The target is a bacterial thioredoxin-related protein: MRKLILLLVLTLFVASCSRNKESVSSPQIKDITPKSSYNLLIVESESCIYCKQLDKDMRENESLKKALIGIDIHKLLYESNAKVRYKFGKEEGINQEDELVKMLGVNSFPYLIFYDKDGRIILSIPGYIEPKTFACVADYIKDNQYKRKSLQDYLKDKKCA

The starting binder is a nanobody of 124 residues: QVQLQESGGGLVQAGGSLRLSCAASGRTSSINVVGWFRQAPGKEREFVATVNLKSGSTVYADFVKGRFTLSRDNAKNMVYLQMNSLKPEDTAVYYCGADVWSILSEYAAQYSYWGQGTQVTVSS

Computed backbone of the complex, before any changes:
Amino acid sequence: MRKLILLLVLTLFVASCSRNKESVSSPQIKDITPKSSYNLLIVESESCIYCKQLDKDMRENESLKKALIGIDIHKLLYESNAKVRYKFGKEEGINQEDELVKMLGVNSFPYLIFYDKDGRIILSIPGYIEPKTFACVADYIKDNQYKRKSLQDYLKDKKCA
Amino acid sequence: QVQLQESGGGLVQAGGSLRLSCAASGRTSSINVVGWFRQAPGKEREFVATVNLKSGSTVYADFVKGRFTLSRDNAKNMVYLQMNSLKPEDTAVYYCGADVWSILSEYAAQYSYWGQGTQVTVSS
């Protein structure tokens, strides 16, 4: 009995070690598939000054940070060849970030894409939005207002712009 | 400031084809997106397909991908929906919508301008 148990343990360890391919150089694939009811993809580029300002606003503006609670936020980098897992409706797979940016038709930065739990595109916003407006947009998304009224009418009614 | 007019609807047998047209007039240079939606009696308006007029990128509803194709003629301010392999469940009033802000959206509330609709009837 003791020798049989030792052989089983050694066999399992050897099998585990042999099957571990050691993907040491492979970074984990970024996953932007919808994980929550509300998801935000921000498409950026390396030299985008307004992308840096948006990132700073999201880190430092307290009202905006509070409004973004409950939204799962991801980024794509226009110049990146890194792999990304995505799902927009039934269109899903793994692609390079730069190819996905092209597939989404994005040609200006920053570019904001809100999507729901099924990967359906709720709203796309080309360009920088200041923290007050951004917080209002976040609330508009989380309150499901996009199902009933346009963003433009909502922002006007709420005096967000 | 933007007017939209749908055309090309009608009665067709199952398996047939129709081409819907959305003609835009007025301040058409300000439009960034055109989408097709449909509404059957007693149902909510349902997303069909949308196109970004600048990039040409498209999104199709899951149920119509592969059967319907969007195309555009920017010189004529036209967007077309080619509908092939039509089924009785495709019977609806088809609307085109347009917007100046949203690039792509599957939600009807994001479209500020609408046509009057065109009836599509697919018989068994």

Numbering is sequential along each chain, with no antibody scheme. All structures and binding outcomes here are computed, not measured.

The site centres on a target strand, I122 to P126, the loop before it, and the stretch from Y146 to D153. In the binder's CDR3 loop, S105 and E106 hydrogen-bond to the target backbone at I122 and I121, while W101, Y107, A109 and Q110 reach the later stretch. Each variant is compared with the parent, the best design so far.

## Positions 106 and 112

What does E106M + S112N do to target engagement? The prediction is weaker engagement.

Methionine keeps a backbone hydrogen bond to target I121 but loses the glutamate's salt bridge to target R120. N112 only grazes target S150, and the binder shifts. The lost charge is a plausible cause, though the mutations are not separated.

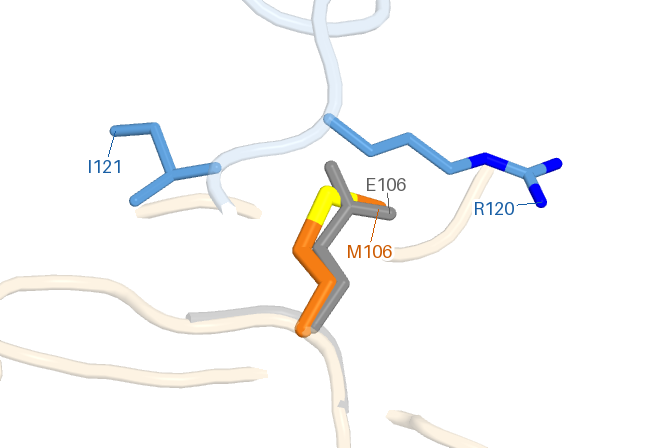
E106M by target R120 and I121, the old binder laid onto the new pose, with the old side chain gray, the new orange and target residues blue. Each close-up shows one of several predicted models, with close polar atoms joined by dashes; the text goes by what most predictions agree on, which may be fewer bonds.

## Positions 105 and 107

Does S105D + Y107A favour binding or disfavour it? The model strongly disfavours it.

In the parent, S105 bonds to the backbone of target I122, while Y107 bonds to target D116 and rests against I122, Y146 and K147. Aspartate lacks serine's donor hydroxyl, and alanine has neither ring nor hydroxyl. The variant cannot be placed reliably, and either loss could matter.

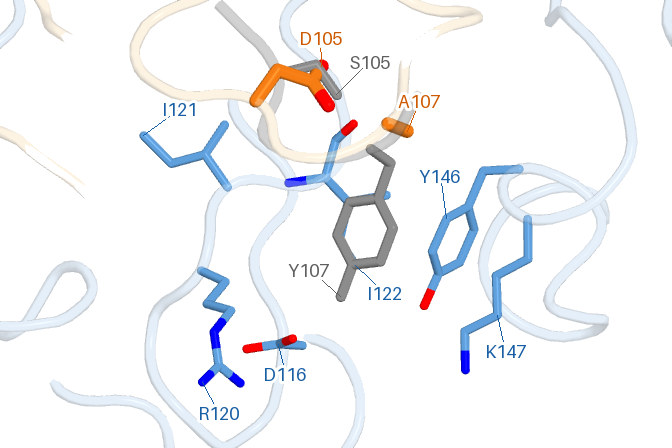
S105D + Y107A near target D116, I122, Y146 and K147.

## Position 110

Would Q110N be worth keeping? No, predicted binding declines.

The shorter amide still touches target L123 but trades hydrogen bonds to target Y140 and the Y146 backbone for one to the I122 backbone. Glutamine's reach seems useful.

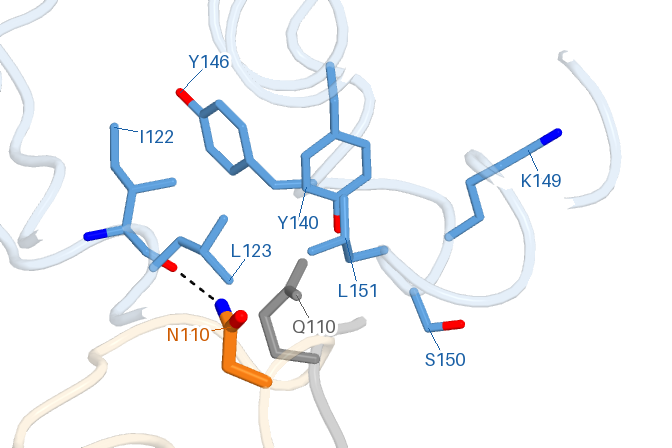
Q110N among target I122, L123, Y140 and Y146.

## Aliphatic residues at 105 and 107

Keep, cut or indifferent on S105L + Y107I? Cut; predicted binding is far worse.

No dependable pose emerges. Both hydroxyls are gone, which suggests that hydrophobic bulk cannot replace their bonds to target I122 and D116.

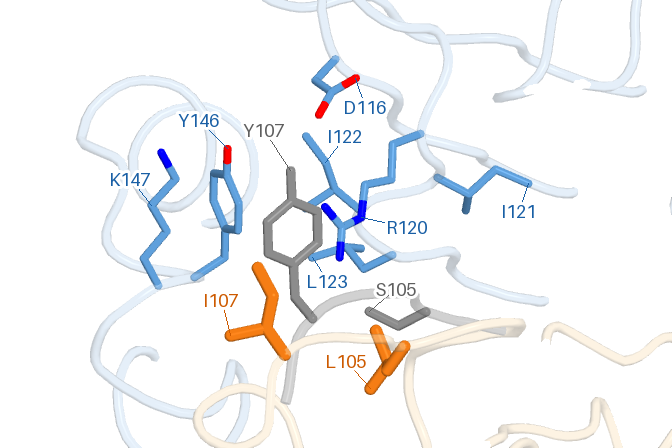
S105L + Y107I near target D116, I122 and Y146.

## Positions 102 and 103

Does S102R + I103L tighten or loosen the modelled complex? It loosens it greatly.

Both parent residues merely brush target S124, yet the variant finds no convincing placement. Those faint contacts do not explain the drop.

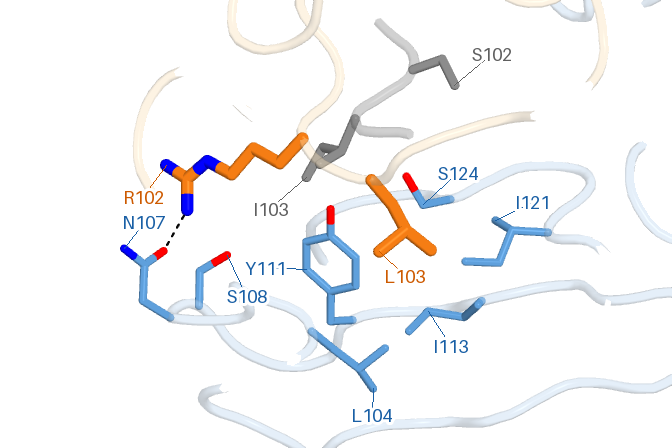
S102R + I103L near target Y111, I113 and S124.

## Position 104

What follows for engagement from L104I? It is predicted to weaken.

Binder L104 lightly touches target I121, L123 and S124; isoleucine retains only I121. The binder shifts, and W101 leaves target Q152 and L155. Branching nearer the backbone may disturb the loop in this parent.

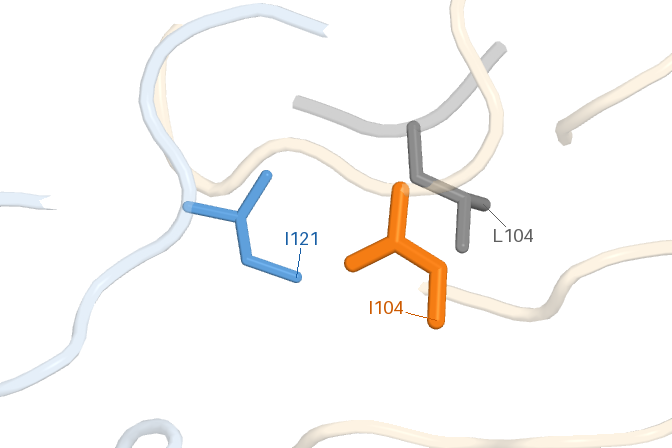
L104I beside target I121.

## Lysine at 105

Is S105K favourable or unfavourable for binding? Very unfavourable, by prediction.

The model cannot settle on a complex. Serine's small hydroxyl bonds to the backbone of target I122, and a long, charged chain probably cannot fit so close.

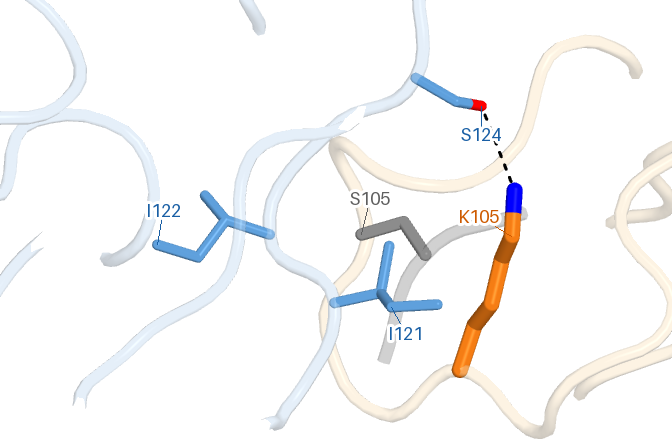
S105K by target I121, I122 and S124.

## Positions 55 and 107

If S55H + Y107V were adopted, would it earn its place? No, computed binding falls steeply.

No trustworthy pose remains. Parent S55 only skims target G105, whereas Y107 reaches target D116, I122, Y146 and K147. Losing tyrosine is the likelier cause, though histidine may contribute.

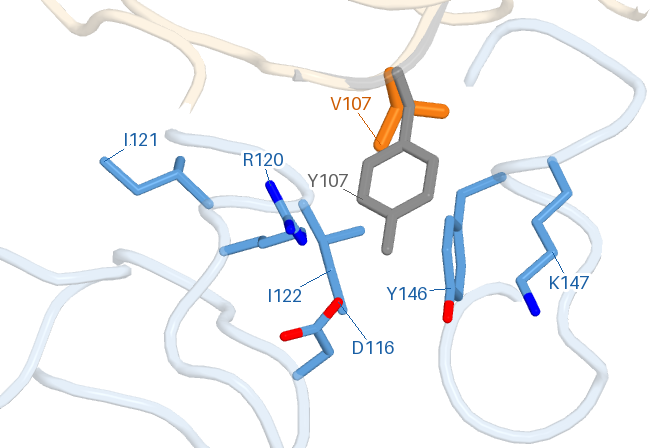
Y107V, the variant laid onto the parent's pose, near target D116, I122 and Y146.

## Positions 57 and 101

What is your call on S57N + W101L? Keep; predicted binding improves, and this becomes the parent.

In CDR2, S57 scarcely reaches target L104 and G105; the longer asparagine bonds to the backbone of the first and lies against the second. Leucine at 101 keeps tryptophan's contact with target Q152 but gives up L151 and L155. Either mutation, or both, could supply the gain.

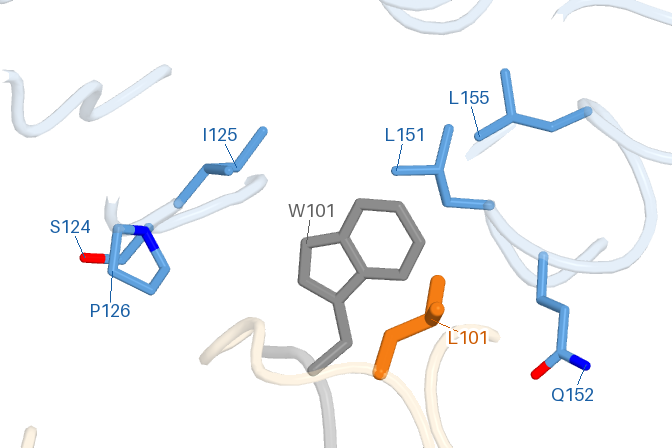
W101L near target L151, Q152 and L155.

## Position 101

In the model, does L101F tighten the complex or loosen it? It loosens it considerably.

Leucine rests on target Q152, but phenylalanine finds no lasting partner. The binder moves, losing N57's bond to target L104 and a salt bridge from K65 to target E91. Size alone is a poor explanation, since the larger tryptophan makes contact in the starting design.

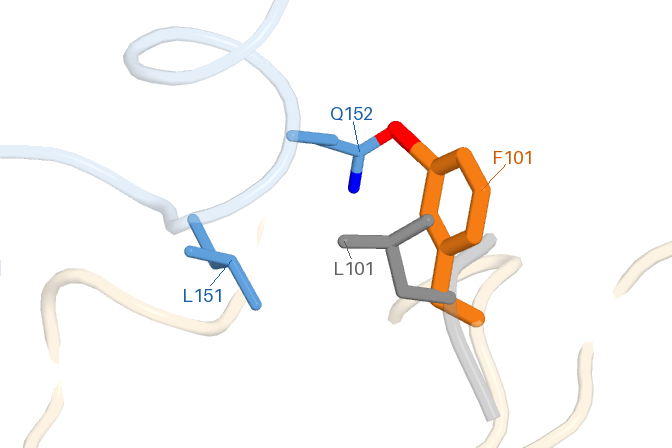
L101F by target L151 and Q152.

## Position 109

What would you predict for A109W? Probably much weaker engagement.

Alanine lies against target R148 and K149, its backbone bonded to that of S150. Tryptophan yields no reliable pose, perhaps because it blocks this close approach.

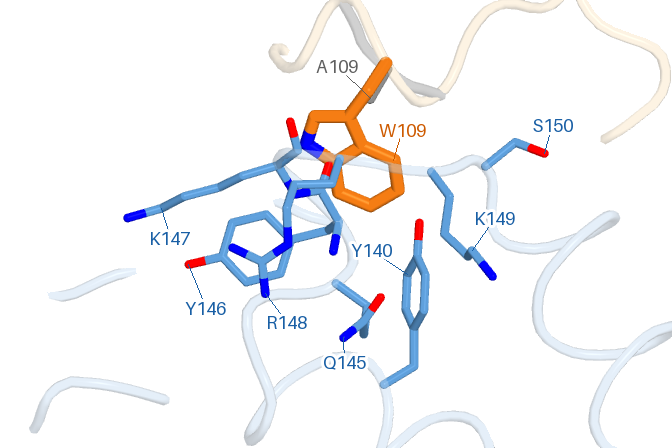
A109W, the variant laid onto the parent's pose, by target R148, K149 and S150.

## Position 112

Does S112D favour binding or disfavour it? It favours predicted binding and is carried into the parent.

Serine has no steady partner, while aspartate hydrogen-bonds to target S150. Elsewhere, E106 regains its salt bridge to target R120, Y107 also meets R120, and Q110 meets target S150. These gains apparently outweigh the nearby negative charge of target D153 and N57's lost bond to target L104.

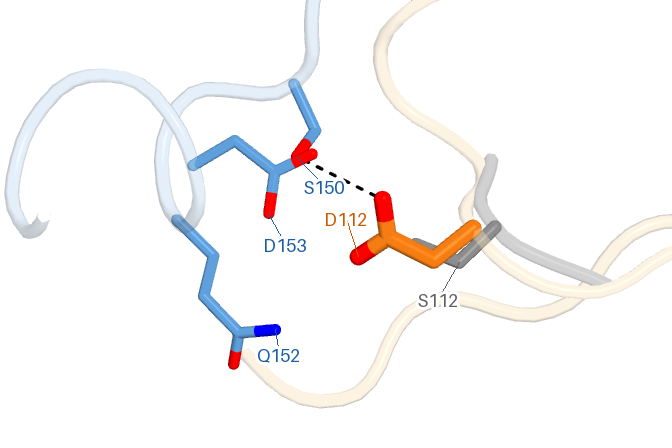
S112D near target S150, Q152 and D153.

## Positions 102 and 104

Is S102N + L104A worth adopting? No, modelled binding declines sharply.

N102 turns a glancing contact into hydrogen bonds with target S124. But binder L104 by now lies against S124, backbone bonded to backbone, and alanine loses both interactions. The pose shifts and V59 leaves target I121, so the new bonds seem to come at the cost of the wider fit.

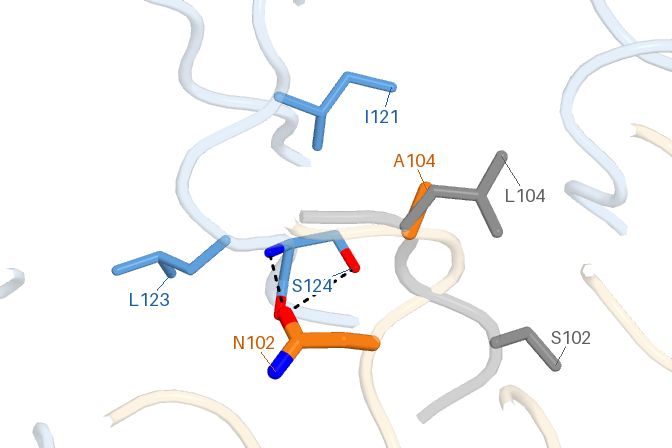
S102N + L104A, the old binder laid onto the new pose, by target I121, L123 and S124.

## Isoleucine at 104 again

Keep, cut or indifferent on L104I in this parent? Indifferent; predicted binding is about flat, and the parent stays.

Isoleucine preserves both the packing and the backbone bond at target S124. That bond, absent in the starting design, may explain why the same mutation is now tolerated.

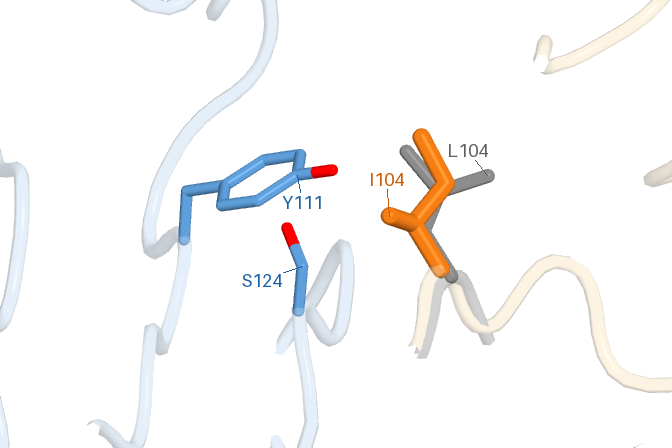
L104I near target Y111 and S124.

## Tryptophan at 104

Does L104W tighten or loosen the computed complex? It loosens it a great deal.

The ring reaches the target's own L104 and I121, but the backbone bond to target S124 disappears, as does E106's salt bridge. Its bulk probably pushes the loop off the strand.

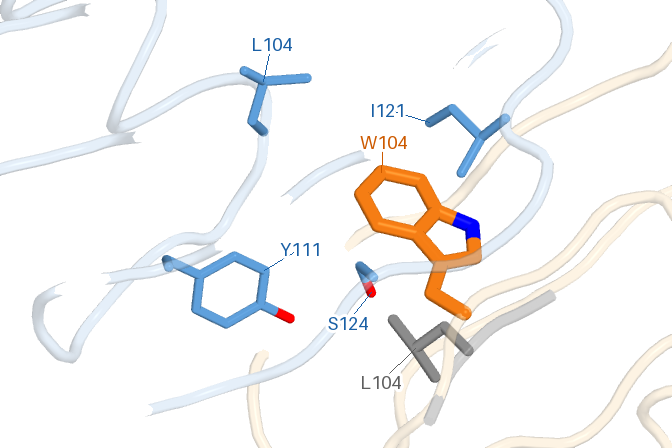
Binder L104W among target L104, Y111, I121 and S124.

## Arginine at 106

How should E106R affect engagement? Expect it to be far weaker.

A salt bridge to target R120 becomes a meeting of positive charges. S105 and Y107 also lose their bonds to target I122 and D116. Together with the methionine variant, this suggests a preference for an acid.

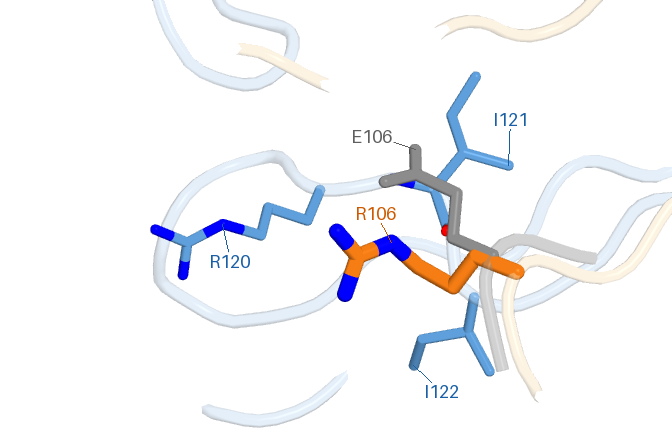
E106R beside target R120, I121 and I122.

## Arginine at 105

Does S105R favour or disfavour binding? It is predicted to disfavour it heavily.

Serine's hydroxyl, bonded to target I122, is gone, and no credible pose appears. As with lysine, lack of room is a reasonable inference.

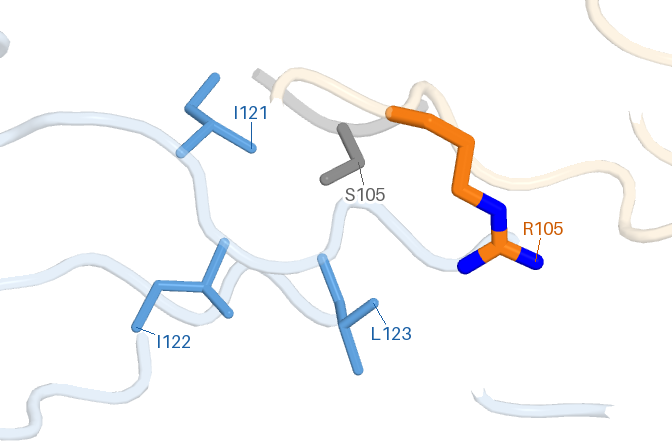
S105R, the variant laid onto the parent's pose, by target I121, I122 and L123.

## Glutamine at 104

Would L104Q be worth keeping? Not especially; predicted binding barely changes, so leucine stays.

Glutamine loses the packing against target S124, and Y107 leaves target R120, but the backbone bond to S124 survives. That bond seems to matter more than a hydrophobic side chain.

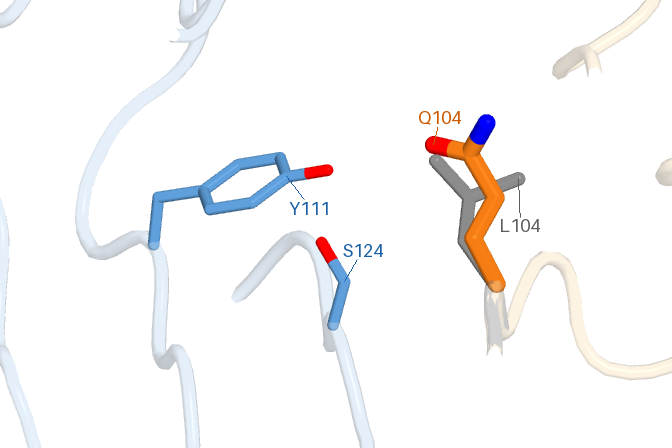
L104Q near target Y111 and S124.

## What the target wants

The best design carries S57N + W101L + S112D and is predicted to bind far better than the start, with a confidently modelled interface: QVQLQESGGGLVQAGGSLRLSCAASGRTSSINVVGWFRQAPGKEREFVATVNLKSGNTVYADFVKGRFTLSRDNAKNMVYLQMNSLKPEDTAVYYCGADVLSILSEYAAQYDYWGQGTQVTVSS

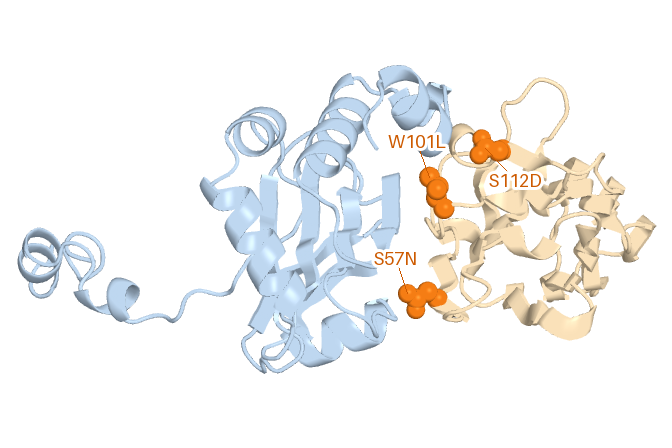
The final complex, with the target pale blue, the binder pale orange and the side chains changed from the start as orange spheres.

The predictions favour a CDR3 lying close along the target strand. Its core is a small hydroxyl at 105 for the backbone of target I122, an acid at 106 for target R120, and tyrosine at 107 for target D116 and its surroundings, although Y107 is never changed alone. Small A109, the longer amide of Q110 and aspartate at 112 hold the region around target S150. Asparagine at 57 and leucine at 101 are favoured as a pair.

Binder position 104 accepts leucine, isoleucine or glutamine once its backbone pairs with target S124. The predictions argue against tryptophan at 104 or 109, phenylalanine at 101, long positive side chains at 105 or 106, and the paired changes tried at 102 with 103 or 104.